# Nanobody variants against a bacterial DUF433 domain-containing protein

Target sequence: MITLEHSPVHSDPERLGGTLVFRGSRVPAQTLLDYLQDGYDLDGFLKEFPSVARSDAEEFLRLARSSDRG

Starting nanobody, numbered sequentially rather than by an antibody scheme: QWQLVESGGGLVQAGGSLRLSCTASGFPGIILRMGWYRQTAGNEREWVAAINLLGTIEYADSVKGRFTISRDNAKNTVYLQMNSLKPEDTAVYYCAARVLTPSGVLTLEVYWGQGTPVTVSS

In silico complex, binder last:
Amino acid sequence: MITLEHSPVHSDPERLGGTLVFRGSRVPAQTLLDYLQDGYDLDGFLKEFPSVARSDAEEFLRLARSSDRG
Amino acid sequence: QWQLVESGGGLVQAGGSLRLSCTASGFPGIILRMGWYRQTAGNEREWVAAINLLGTIEYADSVKGRFTISRDNAKNTVYLQMNSLKPEDTAVYYCAARVLTPSGVLTLEVYWGQGTPVTVSS
């Protein structure tokens, strides 16, 4: 188990079940994944969702790519 | 209630093929990576293959060229196509999911299926 005290995302306290949103925003992390799957690049996503910090989006993608040999 | 449901195990002759499936449901967070481990009695669990949510795939050296992992995003299901099976592939195969879970603070945890036995006879 890894605790992410400086996570690029957090659970949205105003939604039942706690949707993961980018820090300081209400933008779901899943929205970035959907945009990338639809052919947008990161710049295109950030233009549409300016409340999301580039560093947080990049860190989220790094977490998604990281290997876990467990 | 989260679940990882494996299927596809069984008995097969050396040189044969099997296809494992694992369907994930009910997780309270984002599944960052799904994959397969295997275990023989008295030994530690051995990583086999994984696919992350961006589609990046990794294989253990012992299975490269023989095993193929794939994913159906619509079904939250991963597959392991096992070709050219050898007796040393005999093991219980476990589906694993690495999940970013909200639980006070965000946590990154690995969840395990119940396992599906694979036996490769000579």

Nothing here was measured experimentally: both the structures and the effects on binding are computational predictions.

## The hydrophobic patch and the target's C-terminal end

Q: What does I30M, in the binder's CDR1, do?

A: The modelled interface improves, and this mutant becomes the baseline, the design on which further replacements are made. Binder I30 rests against target L20 and F60. Methionine keeps those partners and also reaches target A29 and Q30, probably because its chain is longer and more flexible. Elsewhere, binder R33 picks up target S66 and S67, and binder W47 meets target D68.

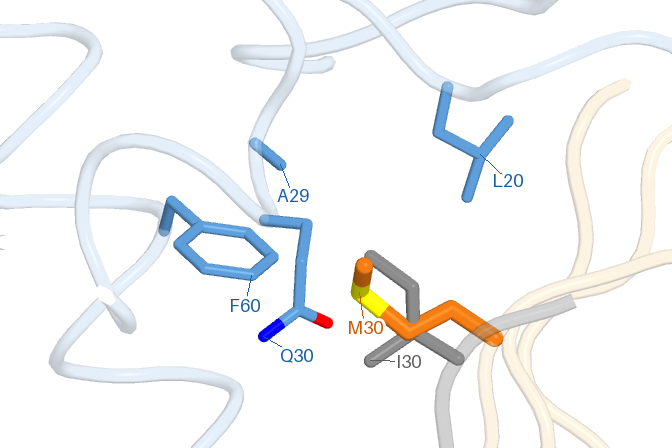
I30M with target L20, A29, Q30 and F60, showing the old side chain in gray, the new one in orange and target residues in blue. These views use one predicted model apiece and draw its polar contacts as dashes; the text follows the consensus of the predictions, so the two can differ.

Q: How does Y59E, in CDR2, compare with the baseline?

A: Predicted binding is essentially unchanged, so the binder keeps Y59. The tyrosine only grazes target R69, while the glutamate forms a backbone hydrogen bond to it. No salt bridge appears, which may explain why the added negative charge brings no clear benefit.

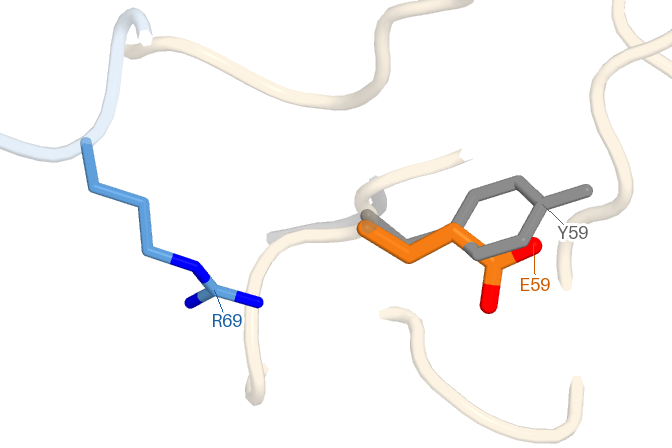
Y59E beside target R69.

Q: What happens with N52F, also in CDR2?

A: This mutant ranks far worse. Binder N52 lies against target A64 and hydrogen-bonds to its backbone. Phenylalanine cannot make that side-chain bond and may be too bulky for the space. This is an inference, since the mutant cannot be placed reliably on the target.

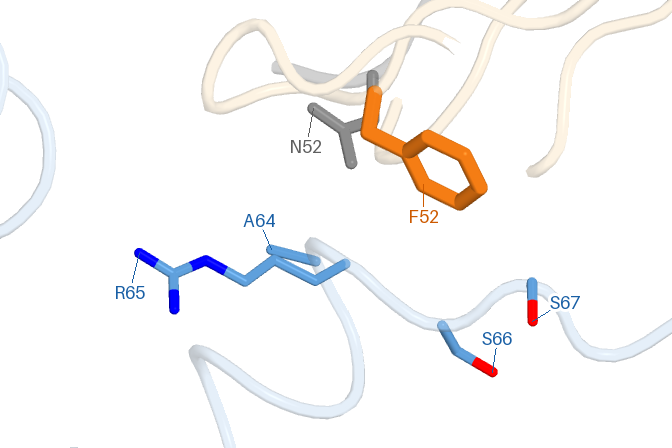
N52F with target A64, R65, S66 and S67.

Q: What is the effect of R98W in CDR3?

A: It is predicted to be strongly deleterious. In the baseline, binder R98 hydrogen-bonds to target S66 and forms a salt bridge with target D68. The mutant's binding geometry is uncertain, but a rigid, neutral ring is a plausible misfit where a flexible cation meets an acidic partner.

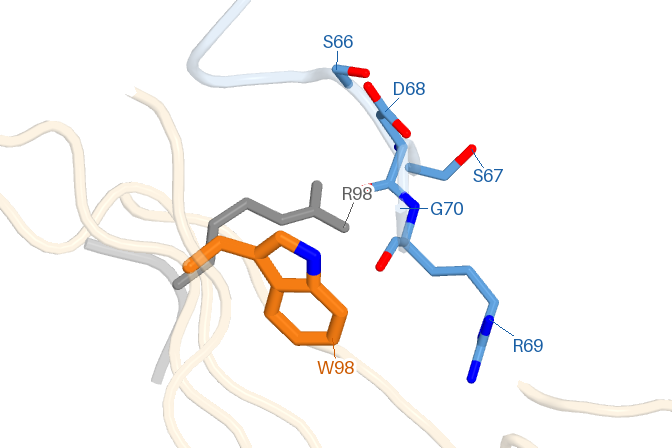
R98W with target S66, S67, D68, R69 and G70.

Q: How does the binder fare with M30G in CDR1?

A: It is expected to be a much weaker binder, and M30 stays. Glycine has no side chain to cover target L20, A29, Q30 and F60. No dependable pose emerges, but the ranking of methionine over isoleucine, with glycine far behind methionine, suggests that this patch rewards hydrophobic reach.

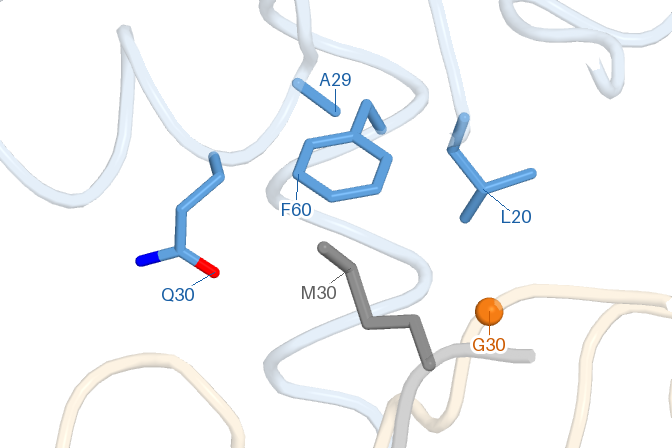
M30G with target L20, A29, Q30 and F60.

Q: What does N52Y do in CDR2?

A: Predicted binding is reduced. How this mutant sits on the target is unresolved. Tyrosine can form hydrogen bonds, but its hydroxyl lies at the far end of a large ring. Taken with N52F, the result suggests that the backbone of target A64 is better served by a compact polar partner.

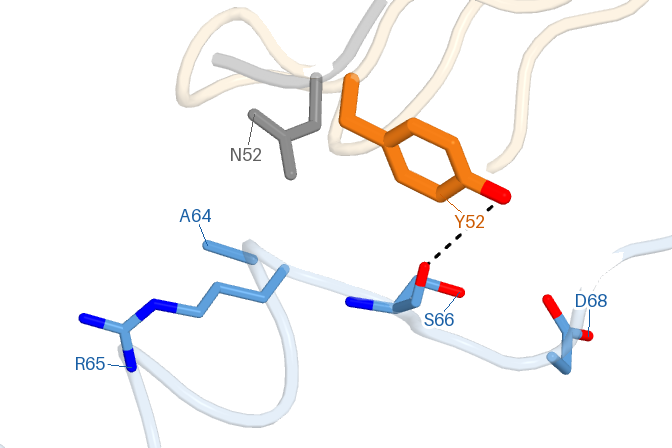
N52Y with target A64, R65, S66 and D68.

Q: What if N52Y is combined with G104I in CDR3?

A: The double mutant ranks worse than the baseline, and neither replacement is kept. Binder G104 has no consistent target partner in the baseline, and the mutant's pose is too uncertain to show what isoleucine does. Losing the asparagine at target A64 could be enough to explain the outcome, and G104I does not rescue it.

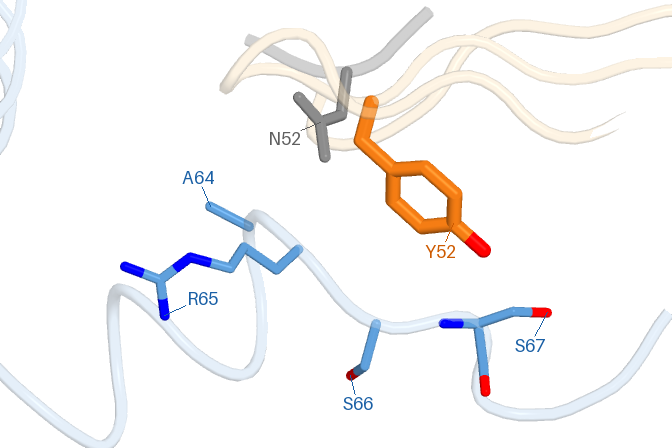
N52Y in the double mutant, with target A64, R65, S66 and S67.

## Around the target's helices

Q: What follows from pairing L32Y in CDR1 with L106G in CDR3?

A: Predicted binding is improved, and both replacements join the baseline. Binder L32 touches target L63 and A64, whereas Y32 leans on L63 alone. Binder L106 lies against target S7 and V9, while G106 merely brushes target T3.

Other contacts shift too. Binder L100 moves from target L20 to P8 and V9, binder L53 gains target F60, and binder L54 loses target L33 and L61. Glycine may let CDR3 settle differently, or the aromatic ring may suit the helix surface, but neither replacement can be credited separately.

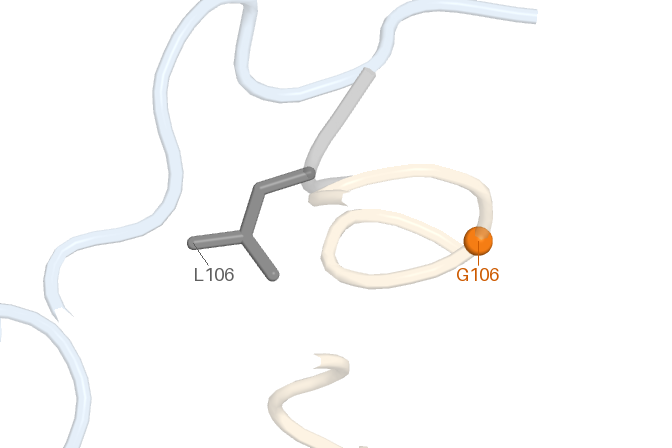
L106G, with the old binder laid onto the new pose and no target residue near enough to draw.

Q: How does L53I, in CDR2, affect the design?

A: The mutant ranks better and is the new baseline. Binder L53 contacts target L33, F60 and A64, and isoleucine keeps only L33 and A64. Meanwhile binder L54 regains target L33, binder M30 meets target L20, and binder R33 hydrogen-bonds to target S66. The benefit may come from a branched shape that seats the surrounding residues better.

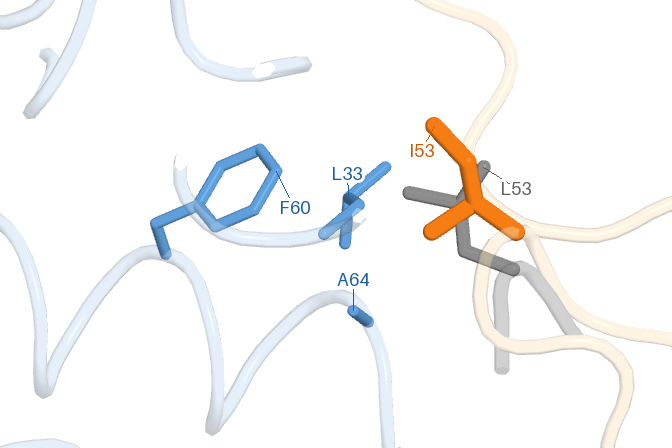
L53I with target L33, F60 and A64.

Q: What is the result of G29S in CDR1?

A: The modelled interface deteriorates sharply. Glycine and serine alike make only glancing contact with target L20, so the local contacts do not explain it. Farther away, binder V105 loses its backbone hydrogen bond with target S7, and binder T107 leaves target M1. Glycine may permit a loop conformation that serine disfavors.

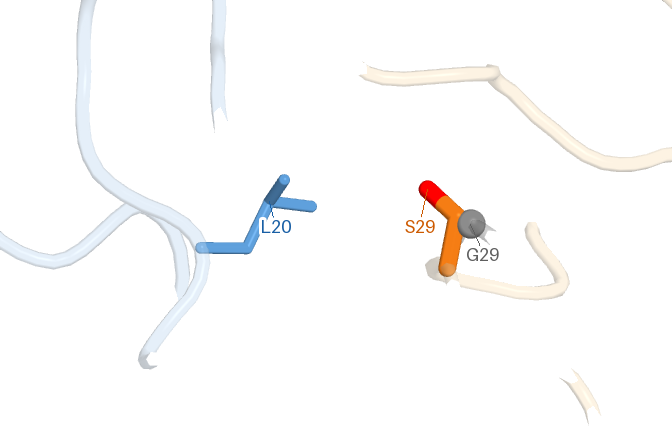
G29S beside target L20.

## The target's terminal loops and the short strand

Q: What do E58N and Y59D, both in CDR2, do together?

A: Predicted binding is greatly reduced. Binder E58 hydrogen-bonds to target S67, which N58 hardly reaches. The backbone hydrogen bond from binder Y59 to target R69 disappears with D59, as does the salt bridge between binder D61 and that arginine. A looser hold on the target's tail is the likely cause, though the share of each replacement is unknown.

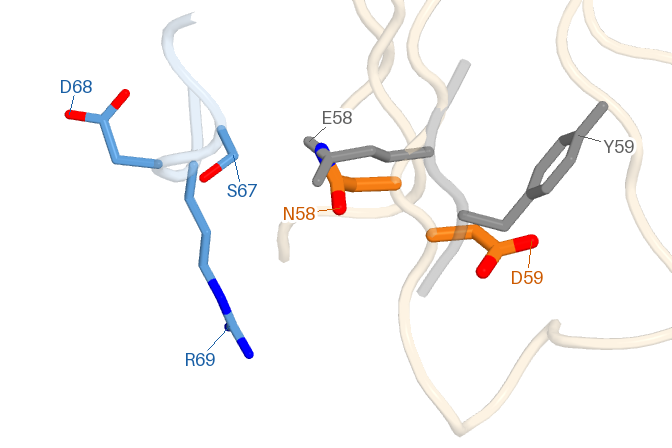
E58N and Y59D with target S67, D68 and R69.

Q: Where does V105A, in CDR3, rank?

A: It is predicted to be about neutral, and valine is retained. Either residue makes the same main-chain hydrogen bond with target S7. That bond needs no particular side chain, which probably explains why the smaller one is tolerated.

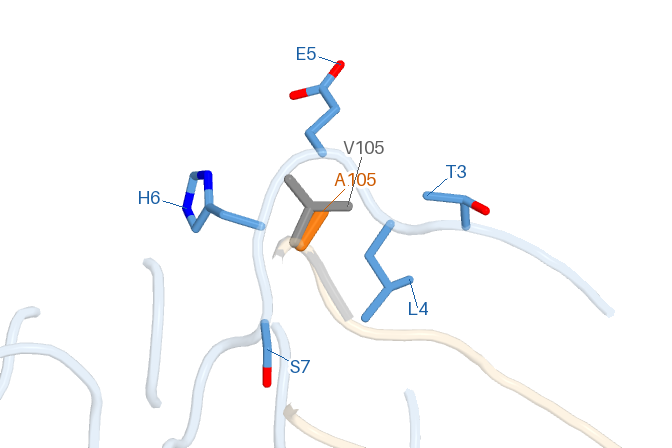
V105A with target T3, L4, E5, H6 and S7.

Q: What happens with R98H in CDR3?

A: This mutant is expected to be a weaker binder. Binder R98 lies against target D68 and forms a salt bridge with it, while histidine offers only a hydrogen bond. New contacts from binder W47 to target D68 and binder L108 to target I2 do not compensate. Like R98W, this points to a preference for a long, positively charged side chain.

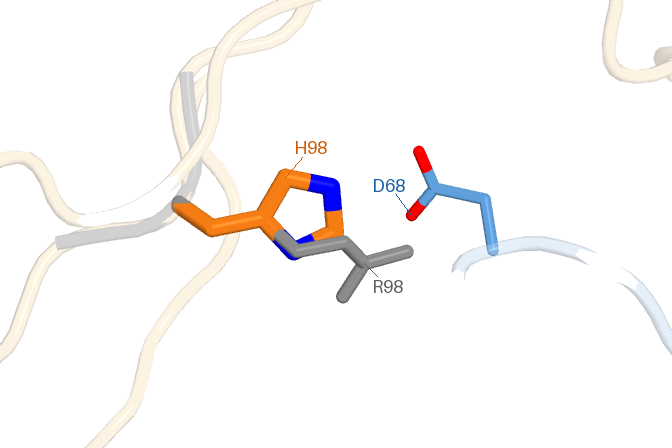
R98H beside target D68.

Q: What does A50Q, in CDR2, change?

A: The replacement is predicted to be beneficial and enters the baseline. Binder A50 scarcely reaches target D68. Glutamine extends to lie against target S67 and hydrogen-bonds to both that serine and the backbone of D68, so its amide appears to satisfy polar groups that alanine cannot. Among other shifts, binder L100 gains target V9 and F60, while binder V105 loses its backbone bond with target S7.

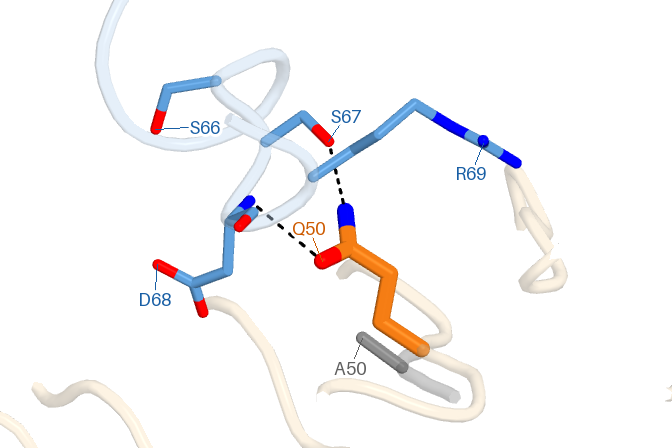
A50Q with target S66, S67, D68 and R69.

Q: How does E58A in CDR2 fare alongside L100Y in CDR3?

A: The pair ranks far worse. In the baseline, binder E58 hydrogen-bonds to target S67 and pairs with the charge of target R69, while binder L100 nestles against target P8, V9 and F60. Alanine cannot make those polar contacts, and tyrosine may crowd the hydrophobic site. The mutant has no trustworthy pose, and either replacement or both could be responsible.

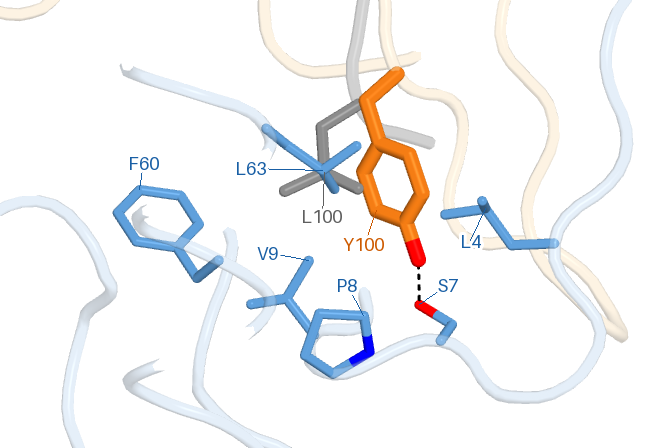
L100Y with target L4, S7, P8, V9, F60 and L63.

Q: What is the effect of T101N with P102L, both in CDR3?

A: The modelled interface deteriorates, so the baseline stands. Binder T101 makes a backbone hydrogen bond to target S7, whereas N101 finds no stable partner. Binder P102 sits against target H10 and L20, but L102 contacts target V9 instead, and binder L100 loses target V9 and F60. Removing the rigid proline may reshape the loop, although its effect cannot be separated from that of T101N.

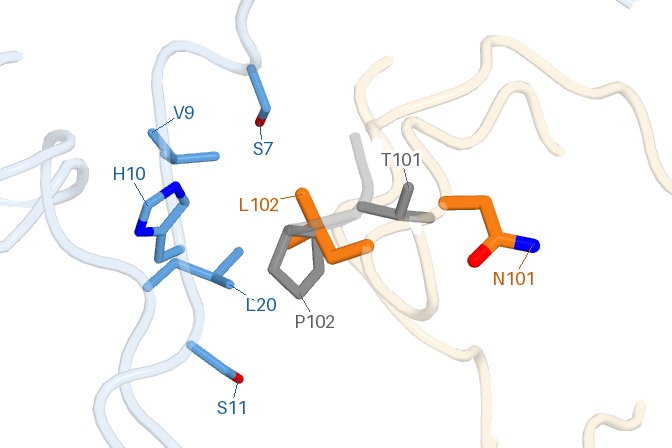
T101N and P102L with target S7, V9, H10, S11 and L20.

## The whole interface

The best design overall carries I30M, L32Y, A50Q, L53I and L106G. It ranks far better than the start, and its interface is predicted with moderate confidence.

Final sequence: QWQLVESGGGLVQAGGSLRLSCTASGFPGMIYRMGWYRQTAGNEREWVAQINILGTIEYADSVKGRFTISRDNAKNTVYLQMNSLKPEDTAVYYCAARVLTPSGVGTLEVYWGQGTPVTVSS

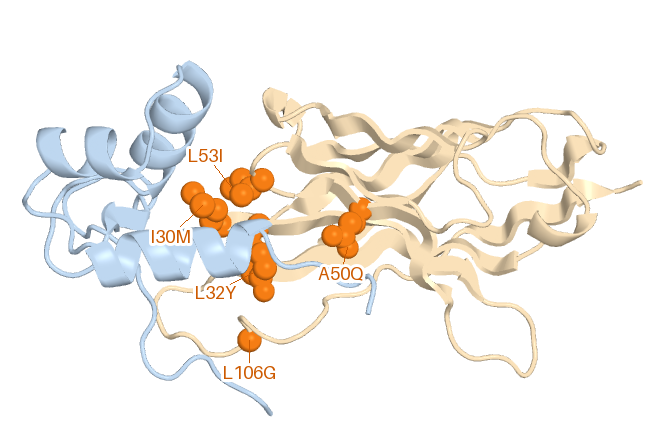
The final complex, with the target in pale blue, the binder in pale orange and side chains that differ from the start as orange spheres.

On the target's helices, the predictions favor well-fitted hydrophobic side chains: a long, flexible binder M30 against target A29 and F60, and branched binder I53 and L54 against target L33 and A64. Binder Y32 covers target L63 and A64, though it is supported only jointly with binder G106. In CDR3, L100 lies on target P8, V9 and F60, and binder P102 on target H10 and L20, while backbone hydrogen bonds hold the target's N-terminal loop.

Toward the target's C-terminus, the predictions favor polar and charged partners. These are a compact amide at binder N52 for the backbone of target A64, a longer amide at binder Q50 for target S67 and D68, positive binder R33 and R98 for target D68, and acidic binder E58 for target S67 and R69.

In the binder, the predictions argue against aromatic rings at position 52, tryptophan or histidine at 98, glycine at 30 and serine at 29. They also disfavor the pairs E58N with Y59D, E58A with L100Y, and T101N with P102L. Y59E and V105A are each tolerated, with no predicted gain.